An antibody against this site on SdhE, an FAD assembly factor from Gammaproteobacteria, faces a mixed chemical problem. It must satisfy an aspartate and an arginine lying almost side by side, cover greasy helical surfaces, and accommodate an N-terminal loop.

The target sequence is: MSNTPANDGRLRWLLRRGMKELDVLMERYYASRFAQAPVEEKAAFLRLVTLAEDPDIWAWVMGHEAVPAEYEALIEQLRIHR

The starting antibody Fv is: VH: QVQLQQSGAELVKPGASVKLSCKASGYTFNTLFIHWVKQRPGQGLEWIGEILVHRGQTNYNQIFEGKATLTVDKSSTTAYLQLSSLTSEDSAVYYCARSDIYDDQMDYWGQGTSVTVSS VL: DIVMTQSPSSLTVTAGEKVTMTCKSSQSLFSKSWGINGLTWYQQIPGQPPKLLIYWASNRASGVPDRFTGSGSGTDFTLTISSVQAEDLAVYYCQNNLNSVLTFGVGTKLELK

Predicted starting complex, target first:
Amino acid sequence: MSNTPANDGRLRWLLRRGMKELDVLMERYYASRFAQAPVEEKAAFLRLVTLAEDPDIWAWVMGHEAVPAEYEALIEQLRIHR
Amino acid sequence: QVQLQQSGAELVKPGASVKLSCKASGYTFNTLFIHWVKQRPGQGLEWIGEILVHRGQTNYNQIFEGKATLTVDKSSTTAYLQLSSLTSEDSAVYYCARSDIYDDQMDYWGQGTSVTVSS
Amino acid sequence: DIVMTQSPSSLTVTAGEKVTMTCKSSQSLFSKSWGINGLTWYQQIPGQPPKLLIYWASNRASGVPDRFTGSGSGTDFTLTISSVQAEDLAVYYCQNNLNSVLTFGVGTKLELK
Repeated sequence: MSNTPANDGRLRWLLRRGMKELDVLMERYYASRFAQAPVEEKAAFLRLVTLAEDPDIWAWVMGHEAVPAEYEALIEQLRIHR
Repeated sequence: QVQLQQSGAELVKPGASVKLSCKASGYTFNTLFIHWVKQRPGQGLEWIGEILVHRGQTNYNQIFEGKATLTVDKSSTTAYLQLSSLTSEDSAVYYCARSDIYDDQMDYWGQGTSVTVSS
Repeated sequence: DIVMTQSPSSLTVTAGEKVTMTCKSSQSLFSKSWGINGLTWYQQIPGQPPKLLIYWASNRASGVPDRFTGSGSGTDFTLTISSVQAEDLAVYYCQNNLNSVLTFGVGTKLELK
């Protein structure tokens, strides 16, 4: 998938997942890091917000479960921007 | 080829509700968004909202909140638009269109469903 | 919401003429995340659904002839048809594709004399 999305608003409403701690984490990352993130990290974030389940994301961020290789760099950035 | 097949024309009475369908074929359902667009006779386009098929997550144009409800059947990749408390202002052609998280344009459109509200 | 203003409301031209129509947005459509403008043009031939024409202000959709050119940035956008053909008779809509509410302009109707 090589297309580049332009719709910033879609990403923002996808970040409202209903779990307060995760919503804050996602919004902080988006506001402080996403625009300057490498293309691969942006692609990983798009996959995370559309495909990954909230309990899995939370477990990865908190270190309760091993982070899949494709998300390792992204999850570290999410932890930094919490 | 990518196709969006919409349900047939509806003739309904004021105060009733109607549920329109849009079946997508040829898509991966995980990344698919379905949009709904209203067009009154001789008028322009109004975006109603969108739904992420995978999670059922919705985003509405606020002027349609309370009027329109978007739902999806993930297993059949069918999106639905329910319109409530119908008035003559709801008489229009309703289009569905698709986009994707990686391709954010509405690049494929259904044929439209005509809704006529008459007493 | 971003208000999209199109002008003129209609154009009547002779086949082969160059036409230009404009679309202005109430806020910048520039995406900080991707460095491109979230402005989309659609063509709607009477009796048909809208068809994607131009995306990200200047990129032609698949199958769109070279005579269609999108340009502009920020708040000011232009669609140009270099030599109008009979099949170009349609209403042209611009659309904000930047924020969460996807607003359309009211359209510019193109007619032949």

Binder residues carry H: for the heavy chain or L: for the light chain, and target residues have no prefix. Numbering is sequential along each chain. All structures and binding changes here are computed predictions, not experimental observations.

At the start, H:F33 lies against R10, W13 and L14, while H:E50 forms a salt bridge with R10. The light chain meets N7, D8 and the surface around F34. Each round mutates the best design so far, and only improvements carry forward.

## Round 1

Are H:F33→L, L:S33→R and L:N99→I together likely to strengthen binding? No, they are predicted to weaken it greatly. Originally, H:F33 covers R10, W13 and L14, L:S33 meets F34 and K42, and L:N99 grazes N7 and G9. The mutant cannot be placed reliably. Losing the aromatic ring or crowding in an arginine could be responsible, but neither is tested alone.

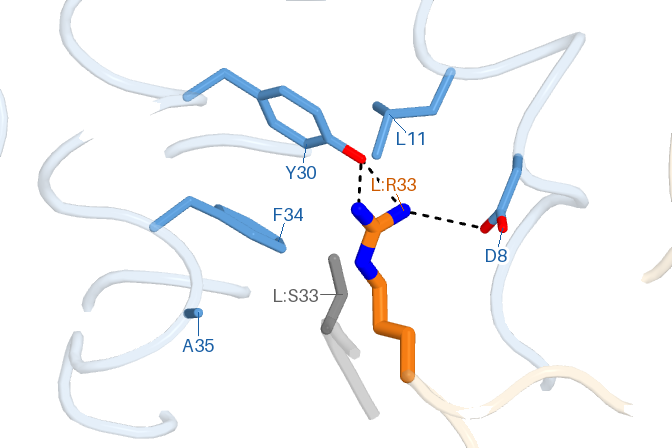
L:S33→R near D8, Y30 and F34, with the old side chain gray, the new one orange and target residues blue. The close-ups each come from a single predicted structure, whose polar contacts are dashed; the text follows the consensus of the predictions, so the two can differ.

## Round 2

Would H:H54→N, L:N97→S and L:N99→Y be worth keeping? No, predicted binding declines. H:N54 trades contact with L51 for a hydrogen bond to the T50 backbone, and L:Y99 only brushes G9. The shorter L:S97 loses the hydrogen bond to N7, while H:I101 and L:W34 let go of L46. These losses plausibly outweigh the new bond.

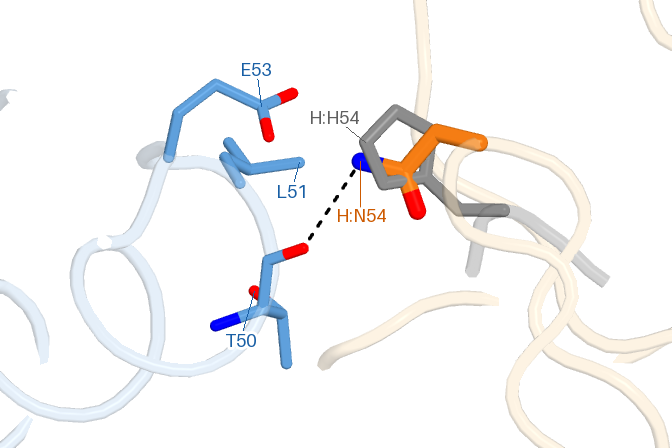
H:H54→N beside T50, L51 and E53.

## Round 3

What would you expect from H:N30→T? Expect roughly unchanged binding. Asparagine rests against L51, whereas threonine hardly reaches it, and L:W34 loses contact with L46. These contacts seem to tolerate some loosening.

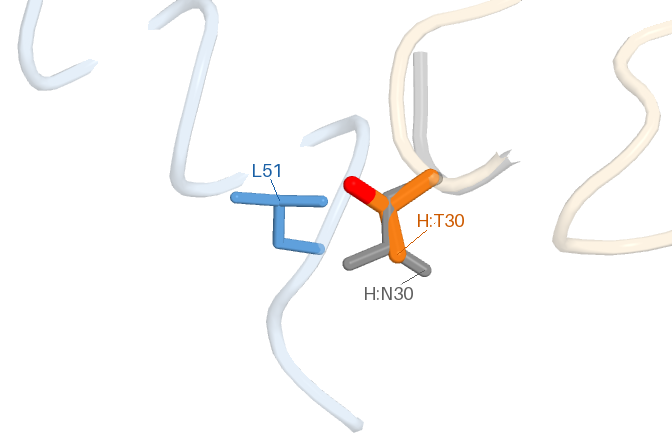
H:N30→T beside L51.

## Round 4

Is L:S31→W likely to strengthen binding? No, the prediction is much weaker binding. The small serine hydrogen-bonds to D8, and with tryptophan no dependable bound structure emerges. A bulky indole probably cannot fit where the hydroxyl meets the carboxylate.

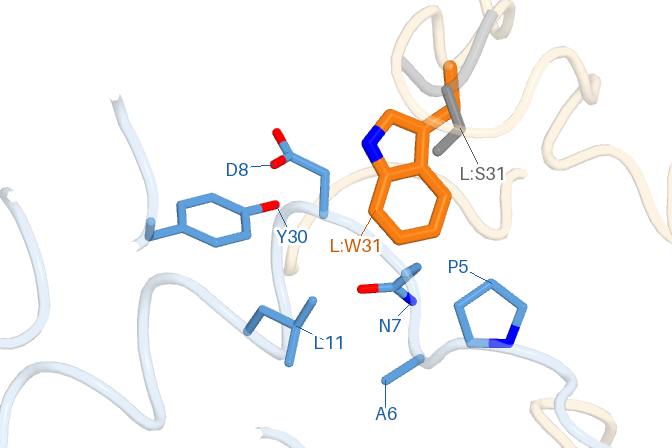
L:S31→W among N7, D8, L11 and Y30.

## Round 5

Would H:E50→Y, H:N59→M and H:I101→Q be worth adopting? No, computed binding falls sharply. Beforehand, H:E50 pairs with R10 and joins H:N59 against W13, while H:I101 touches R10, L46 and T50. The mutant's placement is uncertain. Removing the arginine's charge partner and making a hydrophobic contact polar are both plausible causes.

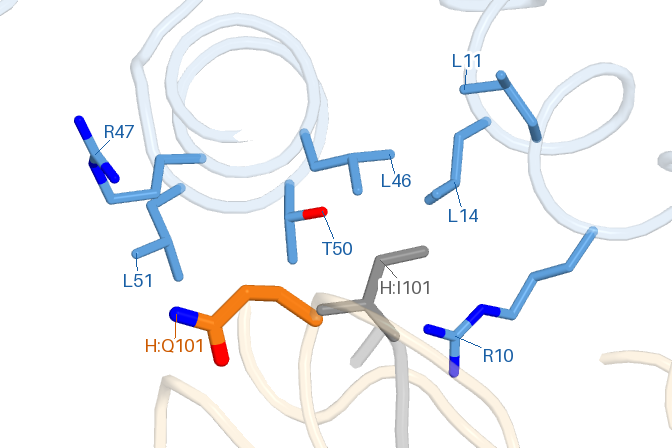
H:I101→Q among R10, L14, L46 and T50.

## Round 6

What should happen with H:D104→Y? Expect weaker binding. Aspartate lies along A6 and N7 and hydrogen-bonds to the N7 backbone. Tyrosine instead leans on R10, bonding to it through its own backbone, and the binder shifts. New contacts form, including H:H54 with E53, but H:H35 and H:S99 lose their hydrogen bonds to R10. The large ring apparently disturbs the arginine's polar surroundings.

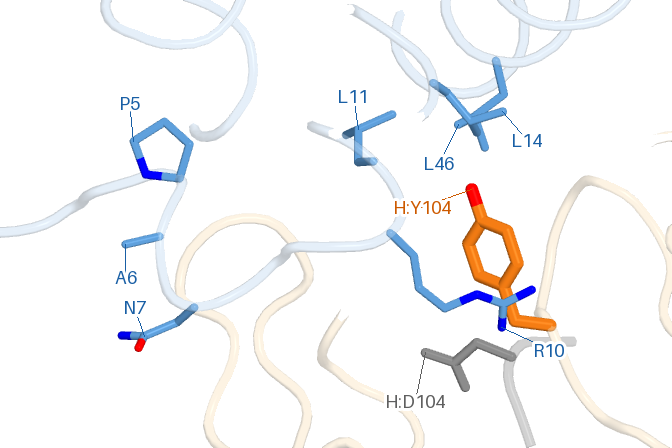
H:D104→Y near A6, N7 and R10.

## Round 7

Is L:K32→M likely to tighten binding? No, it is predicted to be neutral. Both side chains only skim D8 and A35, so the lysine's charge probably contributes little from here.

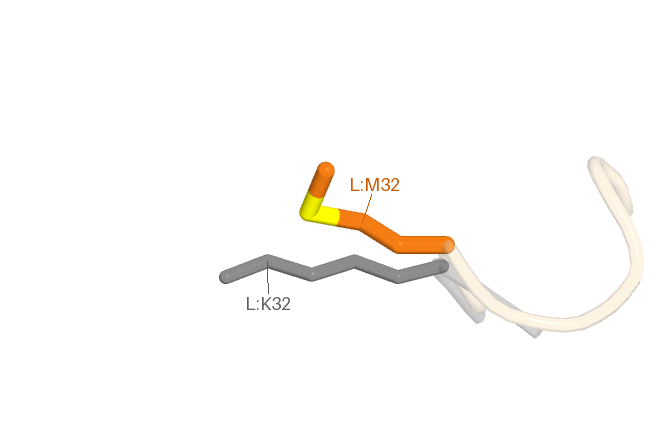
L:K32→M, with no target residue close enough to be drawn.

## Round 8

Would H:N59→Y be worth keeping? Yes, predicted binding improves, making this the best design so far. Both residues contact W13, but an aromatic ring may cover the indole better. Elsewhere, L:S100 gains a hydrogen bond to the G9 backbone and H:H35 loses its bond to R10, so the benefit may be partly indirect.

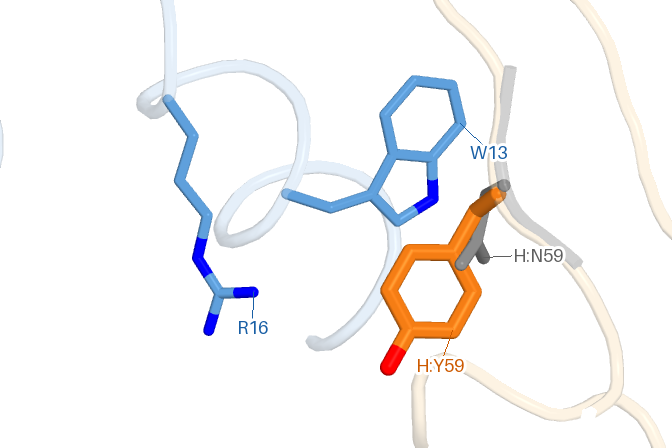
H:N59→Y beside W13 and R16.

## Round 9

What would you expect from H:Q57→K, H:D104→G and L:S33→N? Expect stronger binding, and all three mutations carry forward.

H:Q57 lies against W13 and L14. Lysine keeps the W13 contact and hydrogen-bonds to the backbones of W13 and R16, whose carbonyls suit its amino group. L:N33 retains serine's contacts with F34 and K42, and its longer amide adds hydrogen bonds to D8 and Y30.

Glycine gives up the bond from H:D104 to N7 and a salt bridge that the aspartate now makes with R10. However, H:H35 and the H:D100 backbone regain bonds to R10, perhaps because there is more room. No single mutation can be given the credit.

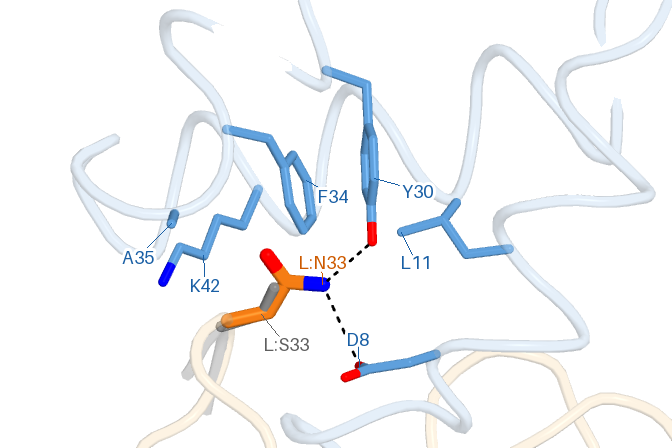
L:S33→N among D8, Y30, F34 and K42.

## Round 10

Is L:W56→Y likely to strengthen binding? No, little change is predicted. Tryptophan rests on P5, whereas tyrosine meets T4 and hydrogen-bonds to its backbone. The L:N99 backbone loses its bond to N7, so gains and losses along this loop may cancel.

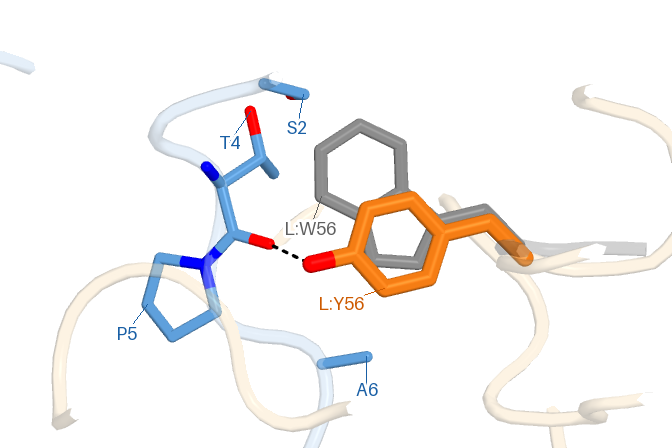
L:W56→Y near T4, P5 and A6.

## Round 11

Would H:S99→T be worth adopting? Not especially, as modelled binding hardly moves. Threonine preserves the hydroxyl and the hydrogen bond to R10. Its extra methyl seems tolerated, although the H:D100 backbone loses its own bond to that arginine.

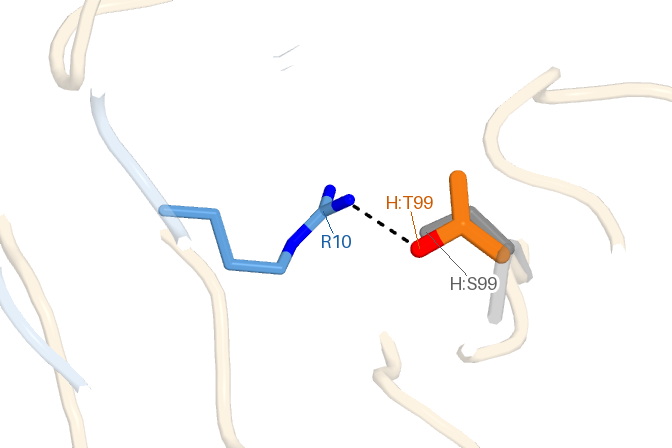
H:S99→T beside R10.

## Round 12

What should follow from H:Y102→E, H:D103→Y and L:W56→E? Expect far weaker binding. H:Y102 covers L46 and R47, and L:W56 covers P5, but the glutamates merely graze the N-terminal loop. H:Y103 stays as peripheral as the aspartate it replaces. Other contacts go too, including H:F33 with L14. Exchanging aromatic surfaces for unpaired charges is a likely cause.

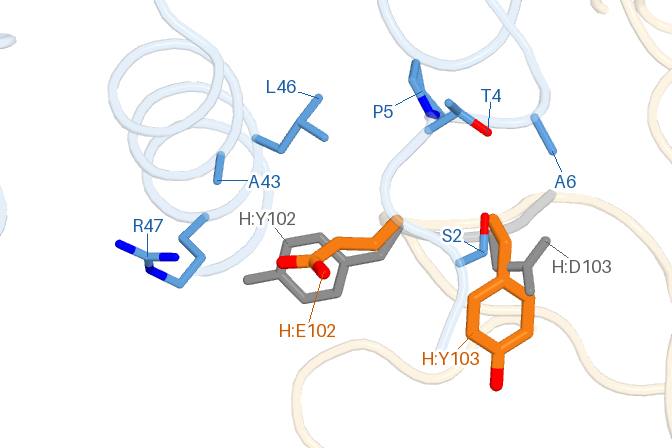
H:Y102→E and H:D103→Y near T4, P5, L46 and R47.

## Round 13

Is the reversal H:Y59→N likely to strengthen binding? No, it is predicted to be about neutral, so tyrosine stays. Asparagine still touches W13. The bond from L:S100 to G9 disappears, but backbone bonds form from H:Y102 to A6 and from H:D103 to R10. Tyrosine's earlier advantage seems to depend on the surrounding interface.

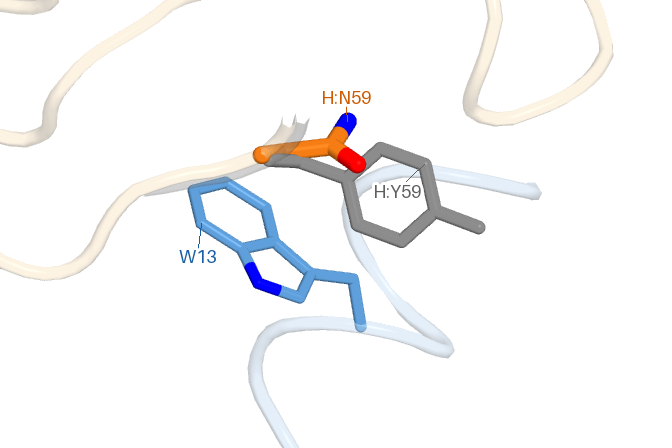
H:Y59→N beside W13.

## Round 14

Would H:Y59→N be worth keeping alongside L:L98→H and L:S100→L? No, predicted binding declines. H:N59 still meets W13, while L:H98 keeps the backbone bond to G9 but loses that to D8. L:L100 abandons serine's bond to G9 and presses against R10 and W13, and H:H35 loses its bond to R10. Since the reversal alone is neutral, suspicion falls on the light-chain mutations.

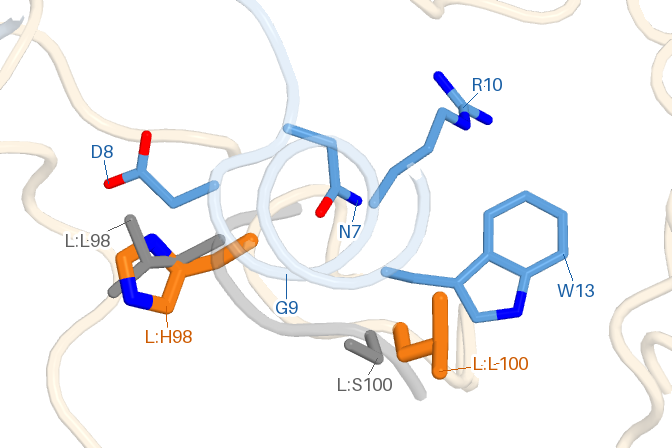
L:L98→H and L:S100→L near D8, G9, R10 and W13.

## Round 15

What would you expect from H:D100→Y? Expect much weaker binding. The backbone bond to R10 survives, so the direct contact does not explain the drop. Elsewhere, H:N30, H:F33 and H:Y102 lose touch with L51, L14 and R47, respectively. Aspartate may help hold its loop in a shape that tyrosine disrupts.

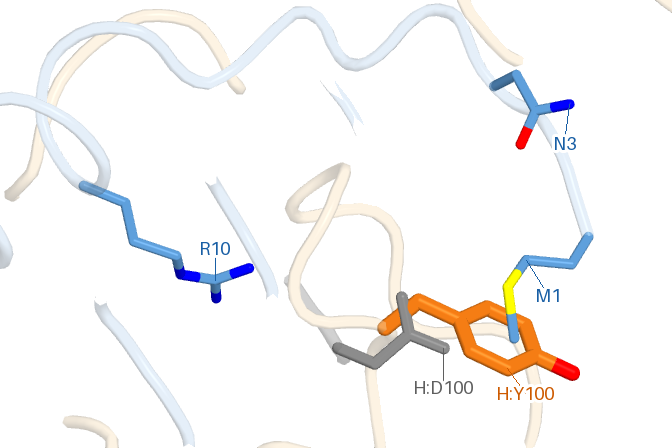
H:D100→Y near M1, N3 and R10.

## Round 16

Are L:W34→F, L:L98→H and L:N99→S likely to strengthen binding? No, the computed effect is about neutral. Phenylalanine keeps T4, P5 and F34 covered and adds L11, though it loses A6, K42 and L46. L:H98 and L:S99 preserve the backbone bonds to N7, D8 and G9. Histidine's acceptance here points toward L:S100→L as the trouble in round 14, without proving it.

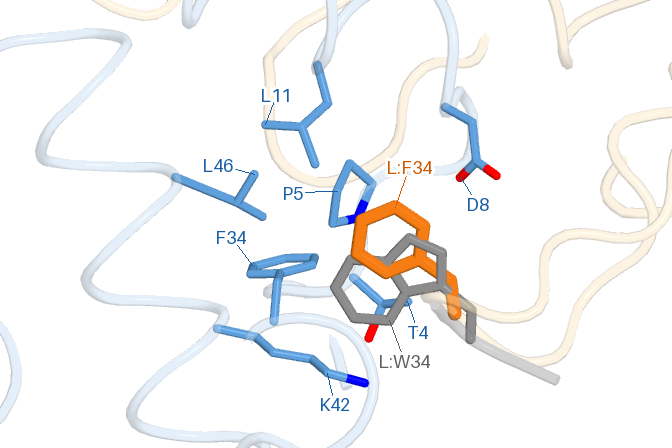
L:W34→F among T4, P5, L11 and F34.

## Round 17

Would L:L98→K be worth keeping? Yes, predicted binding improves, and the mutation joins the best design so far. Lysine retains leucine's contact with D8 and its backbone bonds to D8 and G9, then adds a salt bridge to D8. H:I101 also regains contact with R10. Supplying a complementary charge without disturbing the backbone probably explains the gain.

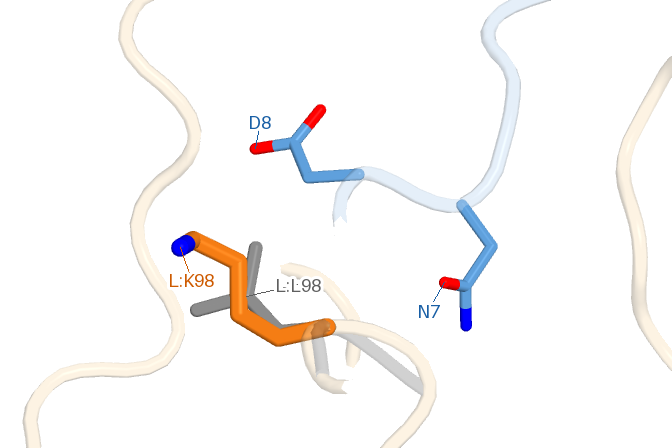
L:L98→K beside N7 and D8.

## Round 18

What should happen with H:Y102→F? Expect about the same binding, so tyrosine stays. Tyrosine now touches M1, T4 and L46, while phenylalanine meets A43, L46 and R47. L:N97 gains contact with N7, and L:K98 loses its backbone bond to D8. A ring against L46 appears to matter more than the hydroxyl.

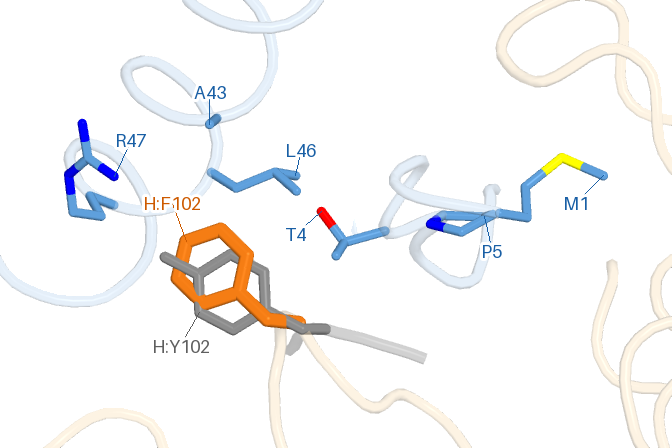
H:Y102→F near T4, A43, L46 and R47.

## The resulting design

The best design overall comes from round 17 and carries H:Q57→K, H:N59→Y, H:D104→G, L:S33→N and L:L98→K. It is predicted to bind far better than the start, with a confidently modelled interface.

Its sequence is: VH: QVQLQQSGAELVKPGASVKLSCKASGYTFNTLFIHWVKQRPGQGLEWIGEILVHRGKTYYNQIFEGKATLTVDKSSTTAYLQLSSLTSEDSAVYYCARSDIYDGQMDYWGQGTSVTVSS VL: DIVMTQSPSSLTVTAGEKVTMTCKSSQSLFSKNWGINGLTWYQQIPGQPPKLLIYWASNRASGVPDRFTGSGSGTDFTLTISSVQAEDLAVYYCQNNKNSVLTFGVGTKLELK

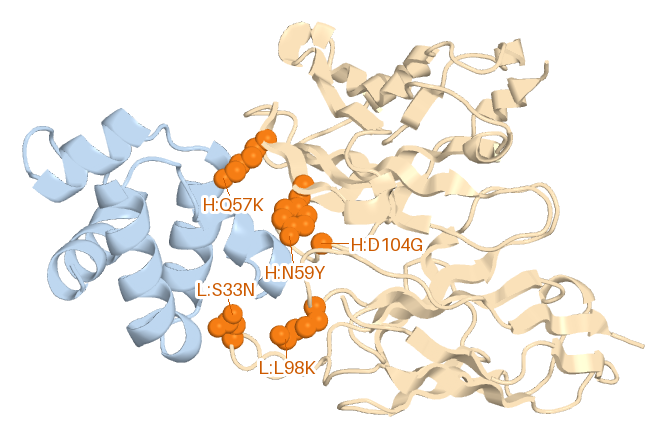
The whole final complex, with the target pale blue, the binder pale orange and side chains that differ from the start as orange spheres.

## What this target wants

The predictions favor closely fitted polar partners for R10 and D8. Around R10, these are an acid at H:50, histidine at H:35, a small hydroxyl at H:99 and the backbone of H:D100. Around D8, they are serine at L:31, an amide at L:33 and lysine at L:98, with L:N97 bonding to the neighboring N7. Charge seems to help where it reaches a partner, as L:K98 does and L:K32 does not.

The favored designs also cover the nonpolar surfaces, with H:F33 on W13 and L14, H:I101 on L46 and T50, and aromatic rings at H:102, L:34 and L:56, where a different ring is tolerated. Beside W13, lysine at H:57 reaches the target backbone, while tyrosine at H:59 helps in one setting and is dispensable in another.

The predictions argue against bulky rings at L:31, H:100 and H:104, each unfavorable on its own. With less certainty, because the mutations come in groups, they also discourage removing the acid at H:50, replacing interface aromatics with glutamate, and putting a large hydrophobic side chain at L:100.